Variants of a minibinder against the B5 domain of phenylalanine--tRNA ligase

The starting design was a 94-residue minibinder that laid a beta sheet and an adjoining loop against a mostly helical face of its target, the B5 domain of the phenylalanine--tRNA ligase beta subunit from Parasynechococcus marenigrum. Every structure and outcome here was computed, and none was measured.

Target sequence: ADASSVLLRRNALHQLLGPIEDEEGSSDLADAVVEQCLTALGSELSPSDEGWNVIAPPSRRLDLAREIDLIEEVARLVGFDRFGA

Starting design: RRRVRSIFDARARTLTFLNLPEPIKRLRGHKNGNVYFFFFRTDDYLFIYIFVVRGGRVDVKVRFVDKDTTNLVPTRVRPRRLSDDTFEVEVELD

The two are predicted to dock like this:
């Protein structure tokens, strides 16, 4: 993999963040929502068996260098208050 | 069996680890000042600490994910208040 590509694993994201809580109940964050968040960050995505290979835009490569950075950004874009606390 | 000890300072909005090589804090996603999120990684884990602070008490949820397997690691969490704004948090990992 090239130096700018980061593997975001679907199960790591779900296990770390847990389900979304709302008035109707609890559900896992949908793949489409994760993809929308990553695209909104300006990233290029390619599918992987485990999730996504993510190439951050040049302006974000220092602060989105690791899988955990991507997970945090997804949580931020979805809204931290939507995850069970 | 591993124990991870940390100090949460609600005023400074920091989480400082006492026995990890990378004591990093991040303050994300709190709303009106009472909920705090911290995301961190080590060589072995991805993890999140969530603090809900209410009148000198804190509720803490912690999740550690094994970096290699992505399995959730069972944890036992013991918060202890040190002062008005600071709390020691001990997490025991299986």
């Amino acid at each position: 993999a090239d130096a700018s590509s980061v593997l975001l694993r679907r199960n790591a994201l779900h296990q770390l963040l847990g389900p979304i809580e709302d008035e109707e109940g609890s559900s896992d964050l949908a793949d489409a929502v994760v993809e929308q968040c990553l695209t909104a960050l300006g990233s290029e995505l390619s599918p992987s068996d485990e999730g996504w290979n993510v190439i951050a835009p040049p302006s974000r490569r220092l602060d989105l260098a690791r899988e955990i950075d991507l997970i945090e950004e997804v949580a931020r874009l979805v809204g931290f208050d939507r995850f069970g606390a | 069996r591993r124990r991870v000890r940390s100090i949460f300072d609600a005023r400074a909005r920091t989480l400082t680890f006492l026995n990890l090589p990378e004591p990093i804090k991040r303050l994300r996603g709190h709303k009106n000042g009472n909920v705090y999120f911290f995301f961190f990684r080590t060589d072995d884990y991805l993890f999140i600490y969530i603090f809900v602070v209410r009148g000198g008490r804190v509720d803490v949820k912690v999740r550690f994910v094994d970096k290699d397997t992505t399995n959730l690691v069972p944890t036992r969490v013991r918060p202890r208040r040190l002062s008005d704004d600071t709390f020691e948090v001990e997490v025991e990992l299986d």

On binder strands 4 and 5, Phe37, Phe39, Leu46 and Ile48 covered a hydrophobic patch formed by target Leu16, Leu17, Ile68 and Phe80. Binder Arg28 and Arg41 lay by target Glu72 and Arg66, respectively. Strand 6 and the following loop ran along the target from Arg9 to Leu17. Each step was made from the best design so far and compared with it.

Step 1 combined I50A and T70N. Binder Ile50, on strand 5, had no lasting target contact, while loop residue Thr70 touched target Arg9, Asn11 and Ala12 and hydrogen-bonded to Asn11. The variant was predicted to bind far worse, with no reliable placement on the target. Asparagine may have fitted the loop poorly, or alanine may have left a gap in the binder's packing.

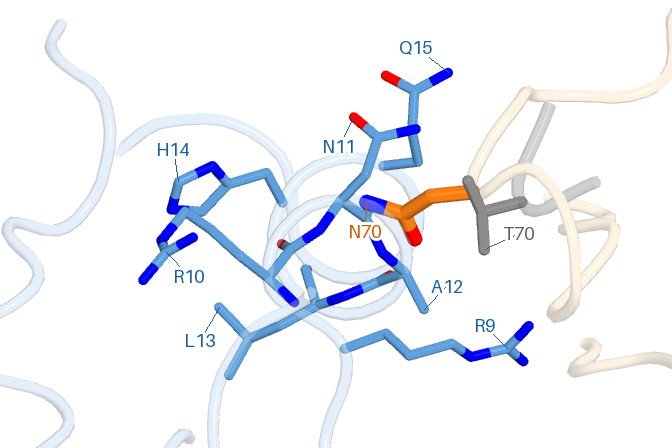
T70N overlaid on the earlier pose near target Arg9, Asn11 and Ala12, with the old side chain gray, the new one orange and target residues blue. Dashes in these pictures mark polar contacts in a single prediction; the text counts only contacts that most of the models share.

Step 2 paired K31R, at a strand 3 position without steady target contact, with L72Y, at a loop leucine resting on target Gln15. The modelled interaction became much weaker, and the pose was uncertain. Tyrosine may have been too bulky beside Gln15, though the mutations were not tested separately.

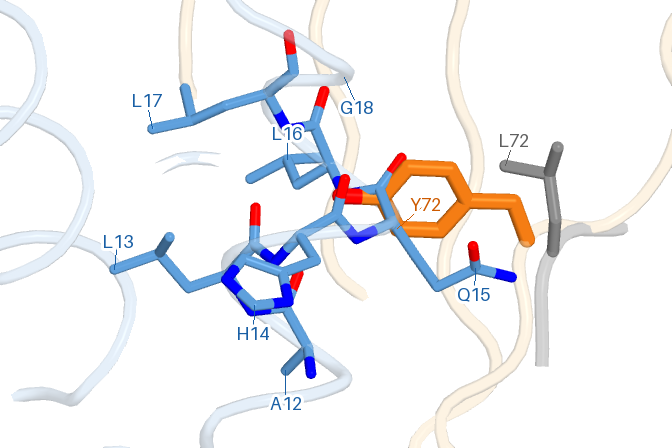
L72Y overlaid on the earlier pose near target Gln15.

In step 3, R63K replaced the strand 6 arginine that lay against target Leu16 and hydrogen-bonded to the backbone of Leu16 and Leu17. The predicted effect was strongly negative, and no dependable complex emerged. Lysine kept the charge, which suggested that the site needed arginine's broad guanidinium group, able to reach neighboring backbone carbonyls at once.

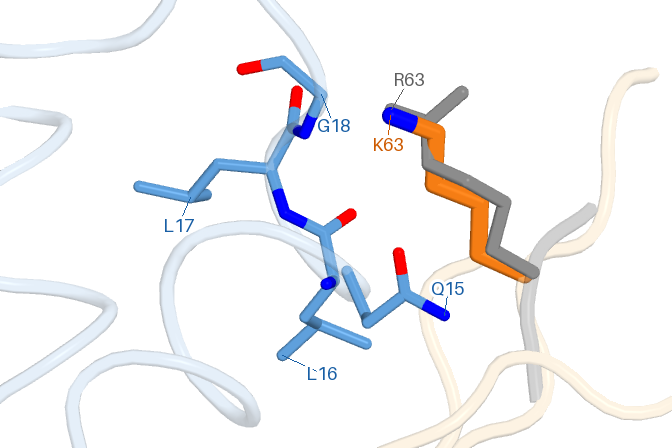
R63K overlaid on the earlier pose near target Leu16 and Leu17.

Step 4 introduced R28L and V52L. Binder Arg28, on strand 3, formed a salt bridge with target Glu72, whereas binder Val52, on strand 5, made no regular contact. The pair was expected to hurt badly and left the binder's position unresolved. Leucine beside a carboxylate was a plausible cost, as was extra bulk in the sheet.

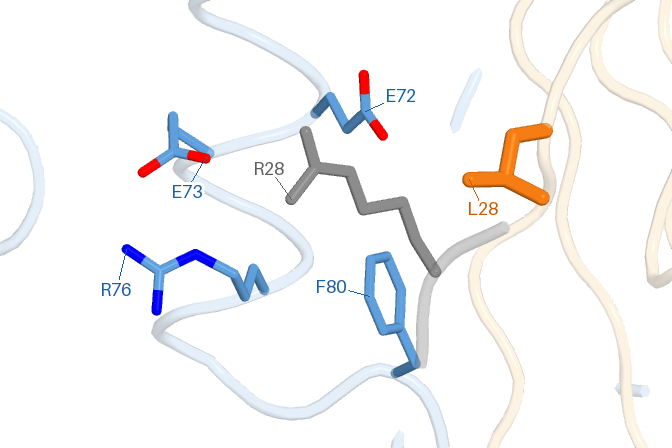
R28L overlaid on the earlier pose near target Glu72 and Arg76.

Step 5, G29K, added a long side chain to a strand 3 glycine that had no consistent contact with the target. Predicted binding was far worse, without a clear pose. The contacts did not explain this, although lysine may have crowded the binder's own fold.

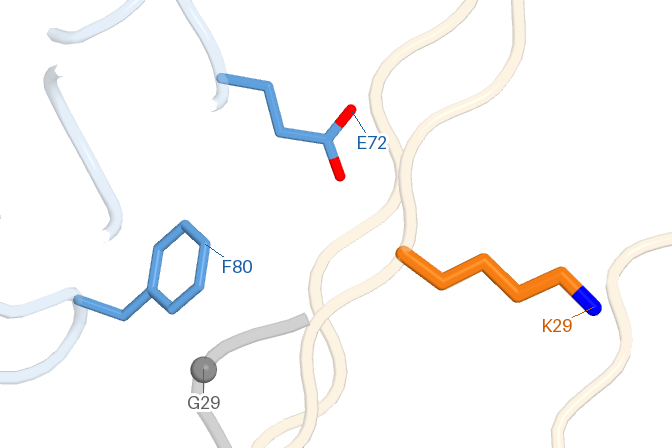
G29K overlaid on the earlier pose near target Glu72 and Phe80.

Step 6 tried R63I at the arginine that bonded to the backbone of target Leu16 and Leu17. The modelled interaction weakened sharply, and the binder could not be placed reliably. Isoleucine suits a strand, but its side chain donates no hydrogen bonds, which probably mattered more here.

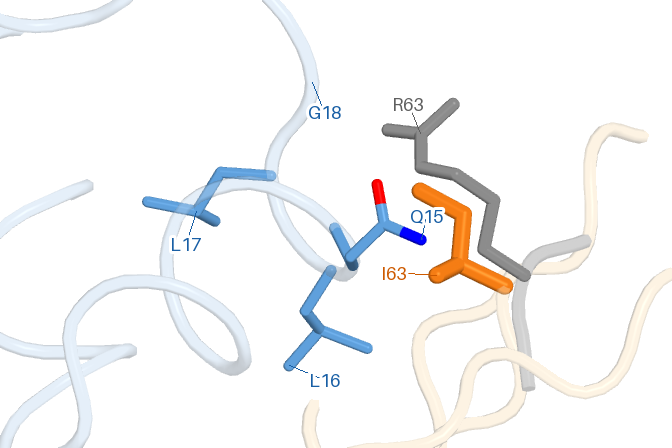
R63I overlaid on the earlier pose near target Leu16 and Leu17.

Step 7 exchanged the same backbone-binding arginine for histidine, R63H. This variant was also predicted to bind far worse and had no settled pose. Histidine can donate a hydrogen bond, but it is shorter and mostly neutral, so it likely could not stand in for arginine. The starting design remained the best so far.

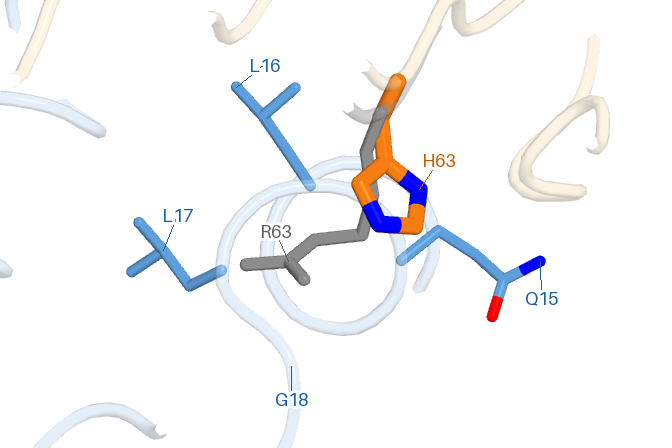
R63H overlaid on the earlier pose near target Gln15 through Gly18.

Step 8 made K31P on strand 3, where the lysine had no persistent target partner. The predicted effect was large and negative, leaving the arrangement of the complex in doubt. Proline lacks a backbone NH and restricts backbone angles, so it may have distorted the sheet behind the interface.

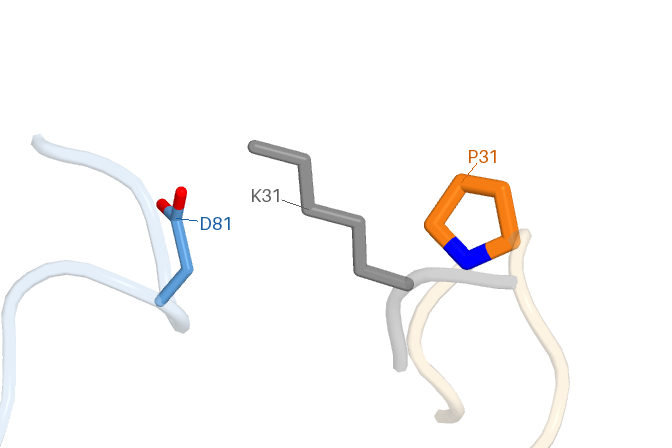
K31P overlaid on the earlier pose near target Asp81.

Step 9 reversed a charge on strand 4 with R41D. The arginine had touched target Ile68 and Arg66, bringing like charges close together. The modelled interaction got stronger, and this became the best design so far. Binder Asp41 formed a salt bridge with Arg66 and still touched Ile68, so turning repulsion into attraction was the likely benefit. Elsewhere, binder Leu46 gained contact with target Leu16 as binder Phe39 lost it, and binder Arg28 gave up its salt bridge to target Glu72.

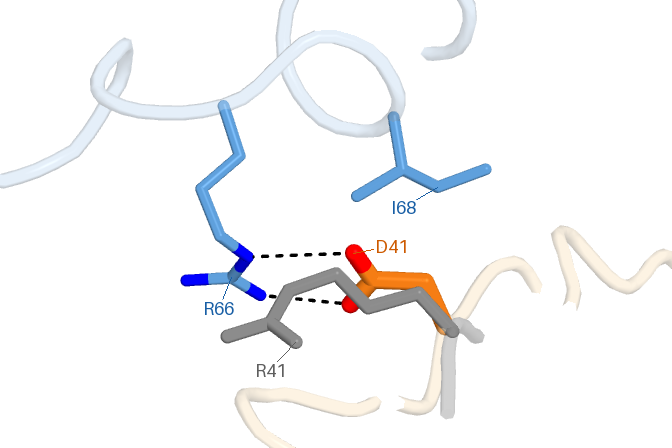
R41D with target Arg66 and Ile68.

In step 10, D41N put a neutral amide in place of the aspartate paired with target Arg66. The mutation was expected to hurt greatly. Binder Asn41 kept no stable contact with the target. Since the side chains are nearly the same size, the result pointed to negative charge as the useful property, and Asp41 stayed.

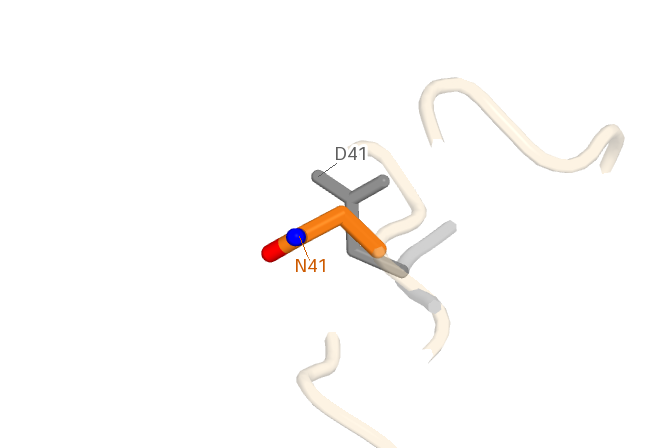
D41N, with the old binder laid onto the new pose and no target residue near enough to draw.

Step 11 combined F39L with R63H. Binder Phe39, on strand 4, sat among target Leu17, Ile68, Glu72, Ala75 and Phe80, while binder Arg63 touched target Leu16 and bonded to the backbone of Leu17. The variant was predicted to bind far worse, with no trustworthy pose. Leucine may have underfilled the ring's space, but R63H had been damaging alone, so the cost of F39L remained unknown.

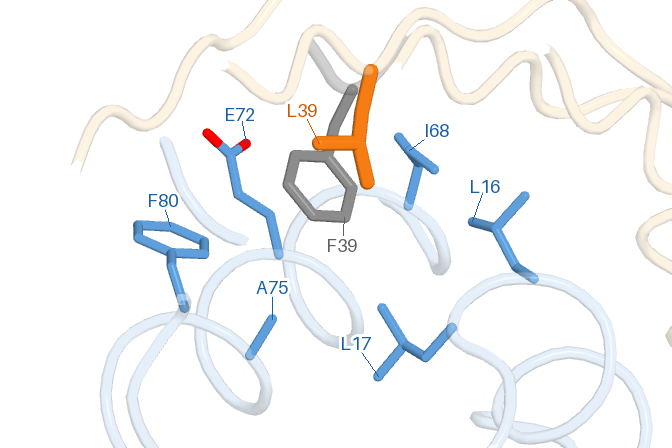
F39L overlaid on the earlier pose among target Leu17, Ile68, Glu72, Ala75 and Phe80.

Step 12 brought together F40P and L72F. Binder Phe40, on strand 4, only grazed target Ile68, and binder Leu72 leaned on target Gln15. The modelled interaction was much weaker. The proline still only brushed Ile68, and the new phenylalanine hardly reached Gln15. Proline may have disturbed the strand between binder Phe39 and Asp41, and the looser loop contact could have added to the loss.

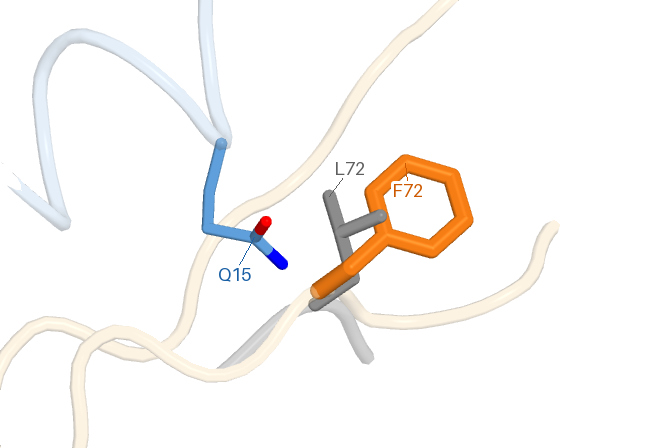
L72F with target Gln15.

Step 13 made F37R on strand 4 and I48L on strand 5, where the old residues touched target Phe80 and Leu16, respectively. The predicted effect was positive, and both mutations joined R41D in the best design so far. Binder Arg37 stayed against Phe80 and added hydrogen bonds to the backbone of target Phe80 and Gly84, while binder Leu48 kept the Leu16 contact. Binder Phe39 regained target Leu16, and binder Ile50 reached target Ala85. Arginine's ability to pack with its stem and bond with its tip offered a likely reason, but repacking around the leucine could also have contributed.

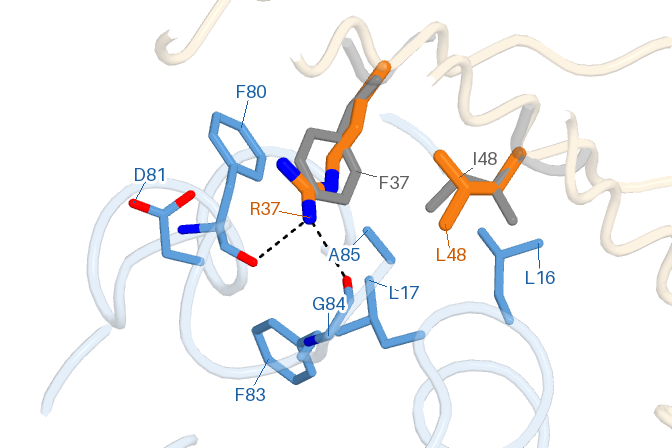
F37R and I48L with target Leu16, Phe80 and Gly84.

Step 14 tested R37K and V65K. Binder Arg37 held the target backbone at Phe80 and Gly84, and binder Val65, on strand 6, lay against target Gln15 and Leu16. Predicted binding became far worse. Lys37 of the binder retained only the bond to Phe80, and its Lys65 touched target Ala12 and Gln15 but left Leu16. Some contacts appeared elsewhere, yet target Leu16 also lost its packing with binder Phe39 and its backbone bond to binder Arg63. Either lysine might have been responsible.

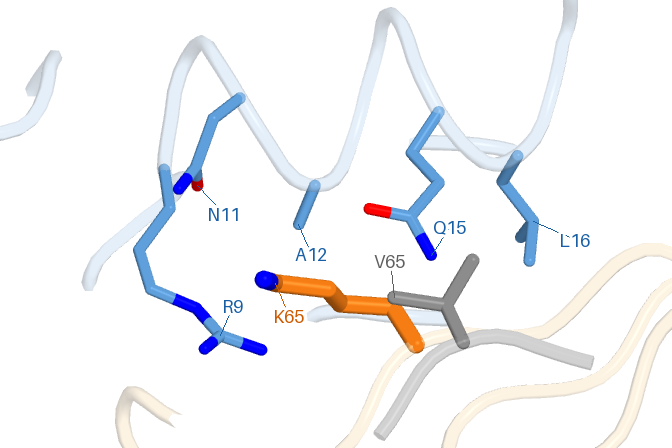
V65K with target Ala12, Gln15 and Leu16.

Step 15 paired H30T with V65S. Binder His30, on strand 3, hydrogen-bonded to target Glu72 and touched both it and Phe80, while binder Val65 covered target Gln15 and Leu16. The modelled interaction got weaker. The threonine kept only Phe80, and the serine touched target Ala12 and bonded to Gln15 but lost Leu16. Binder Arg37 also traded its bond to target Gly84 for one to Phe83, and the binder loop lost contacts with target Arg9. The new polar contacts apparently did not repay these losses.

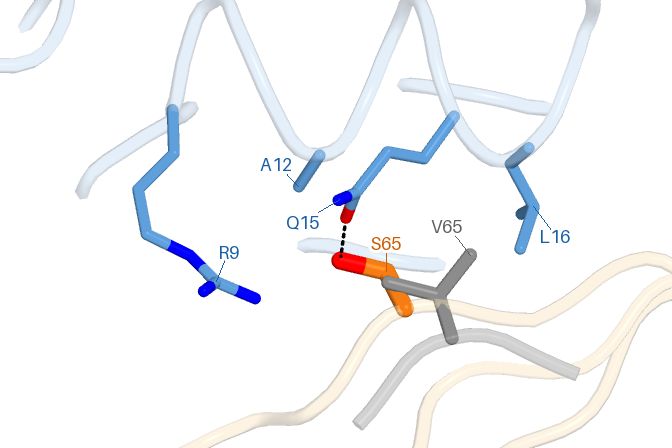
V65S with target Ala12, Gln15 and Leu16.

Step 16 combined V65A, at the valine on target Gln15 and Leu16, with K67H, at a loop lysine whose backbone bonded to target Arg9. Together they were expected to hurt. The alanine touched target Ala12 and Gln15 but not Leu16, and the histidine only skimmed Arg9. Backbone bonds from binder Thr70 to target Asn11 and from binder Arg37 to target Gly84 also disappeared. Reduced hydrophobic cover and a shifted loop were both plausible causes.

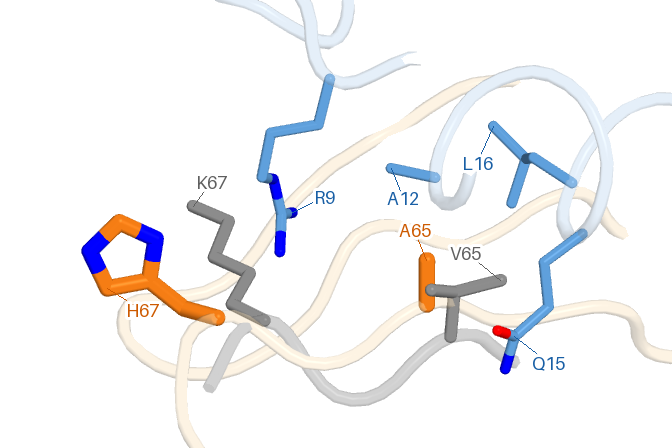
V65A and K67H with target Arg9, Ala12, Gln15 and Leu16.

The best design overall came from step 13. It carried F37R, R41D and I48L, had a confidently modelled interface, and was predicted to bind far better than the start.

Final design: RRRVRSIFDARARTLTFLNLPEPIKRLRGHKNGNVYRFFFDTDDYLFLYIFVVRGGRVDVKVRFVDKDTTNLVPTRVRPRRLSDDTFEVEVELD

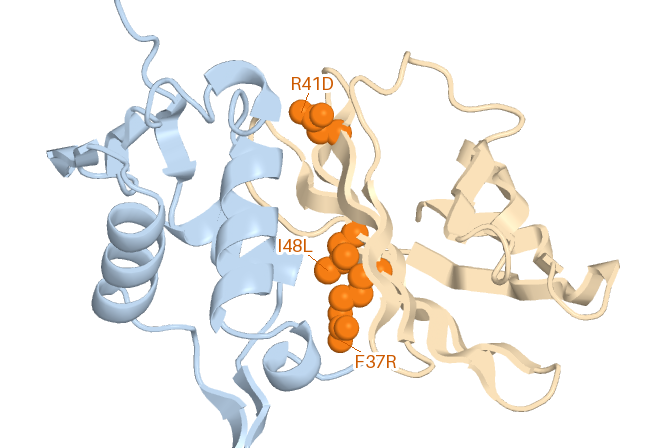
The final complex, with the target pale blue, the binder pale orange and the side chains changed by F37R, R41D and I48L as orange spheres.

For this target, the predictions favored a hydrophobic center ringed by specific polar contacts. Binder Phe39, Leu46, Leu48 and Val65 formed that center around target Leu16, with the phenylalanine also reaching target Leu17, Ile68 and Phe80. A branched, nonpolar side chain seemed to suit binder position 65, since lysine, serine and alanine all lost Leu16, though each came with another mutation.

At the rim, the clearest preferences were arginine at binder position 63, bonding to the target backbone around Leu16, and negatively charged aspartate at binder position 41, opposite target Arg66. Paired mutations gave less direct support for binder Arg37 at the backbone of target Phe80 and Gly84, binder His30 beside target Glu72, and binder Thr70 and Leu72 against target Asn11 and Gln15. On the binder, the predictions argued against replacing Arg63, placing a positive or neutral residue at position 41, putting a long side chain at Gly29 or introducing proline into the strands, and more tentatively against an aromatic ring at position 72.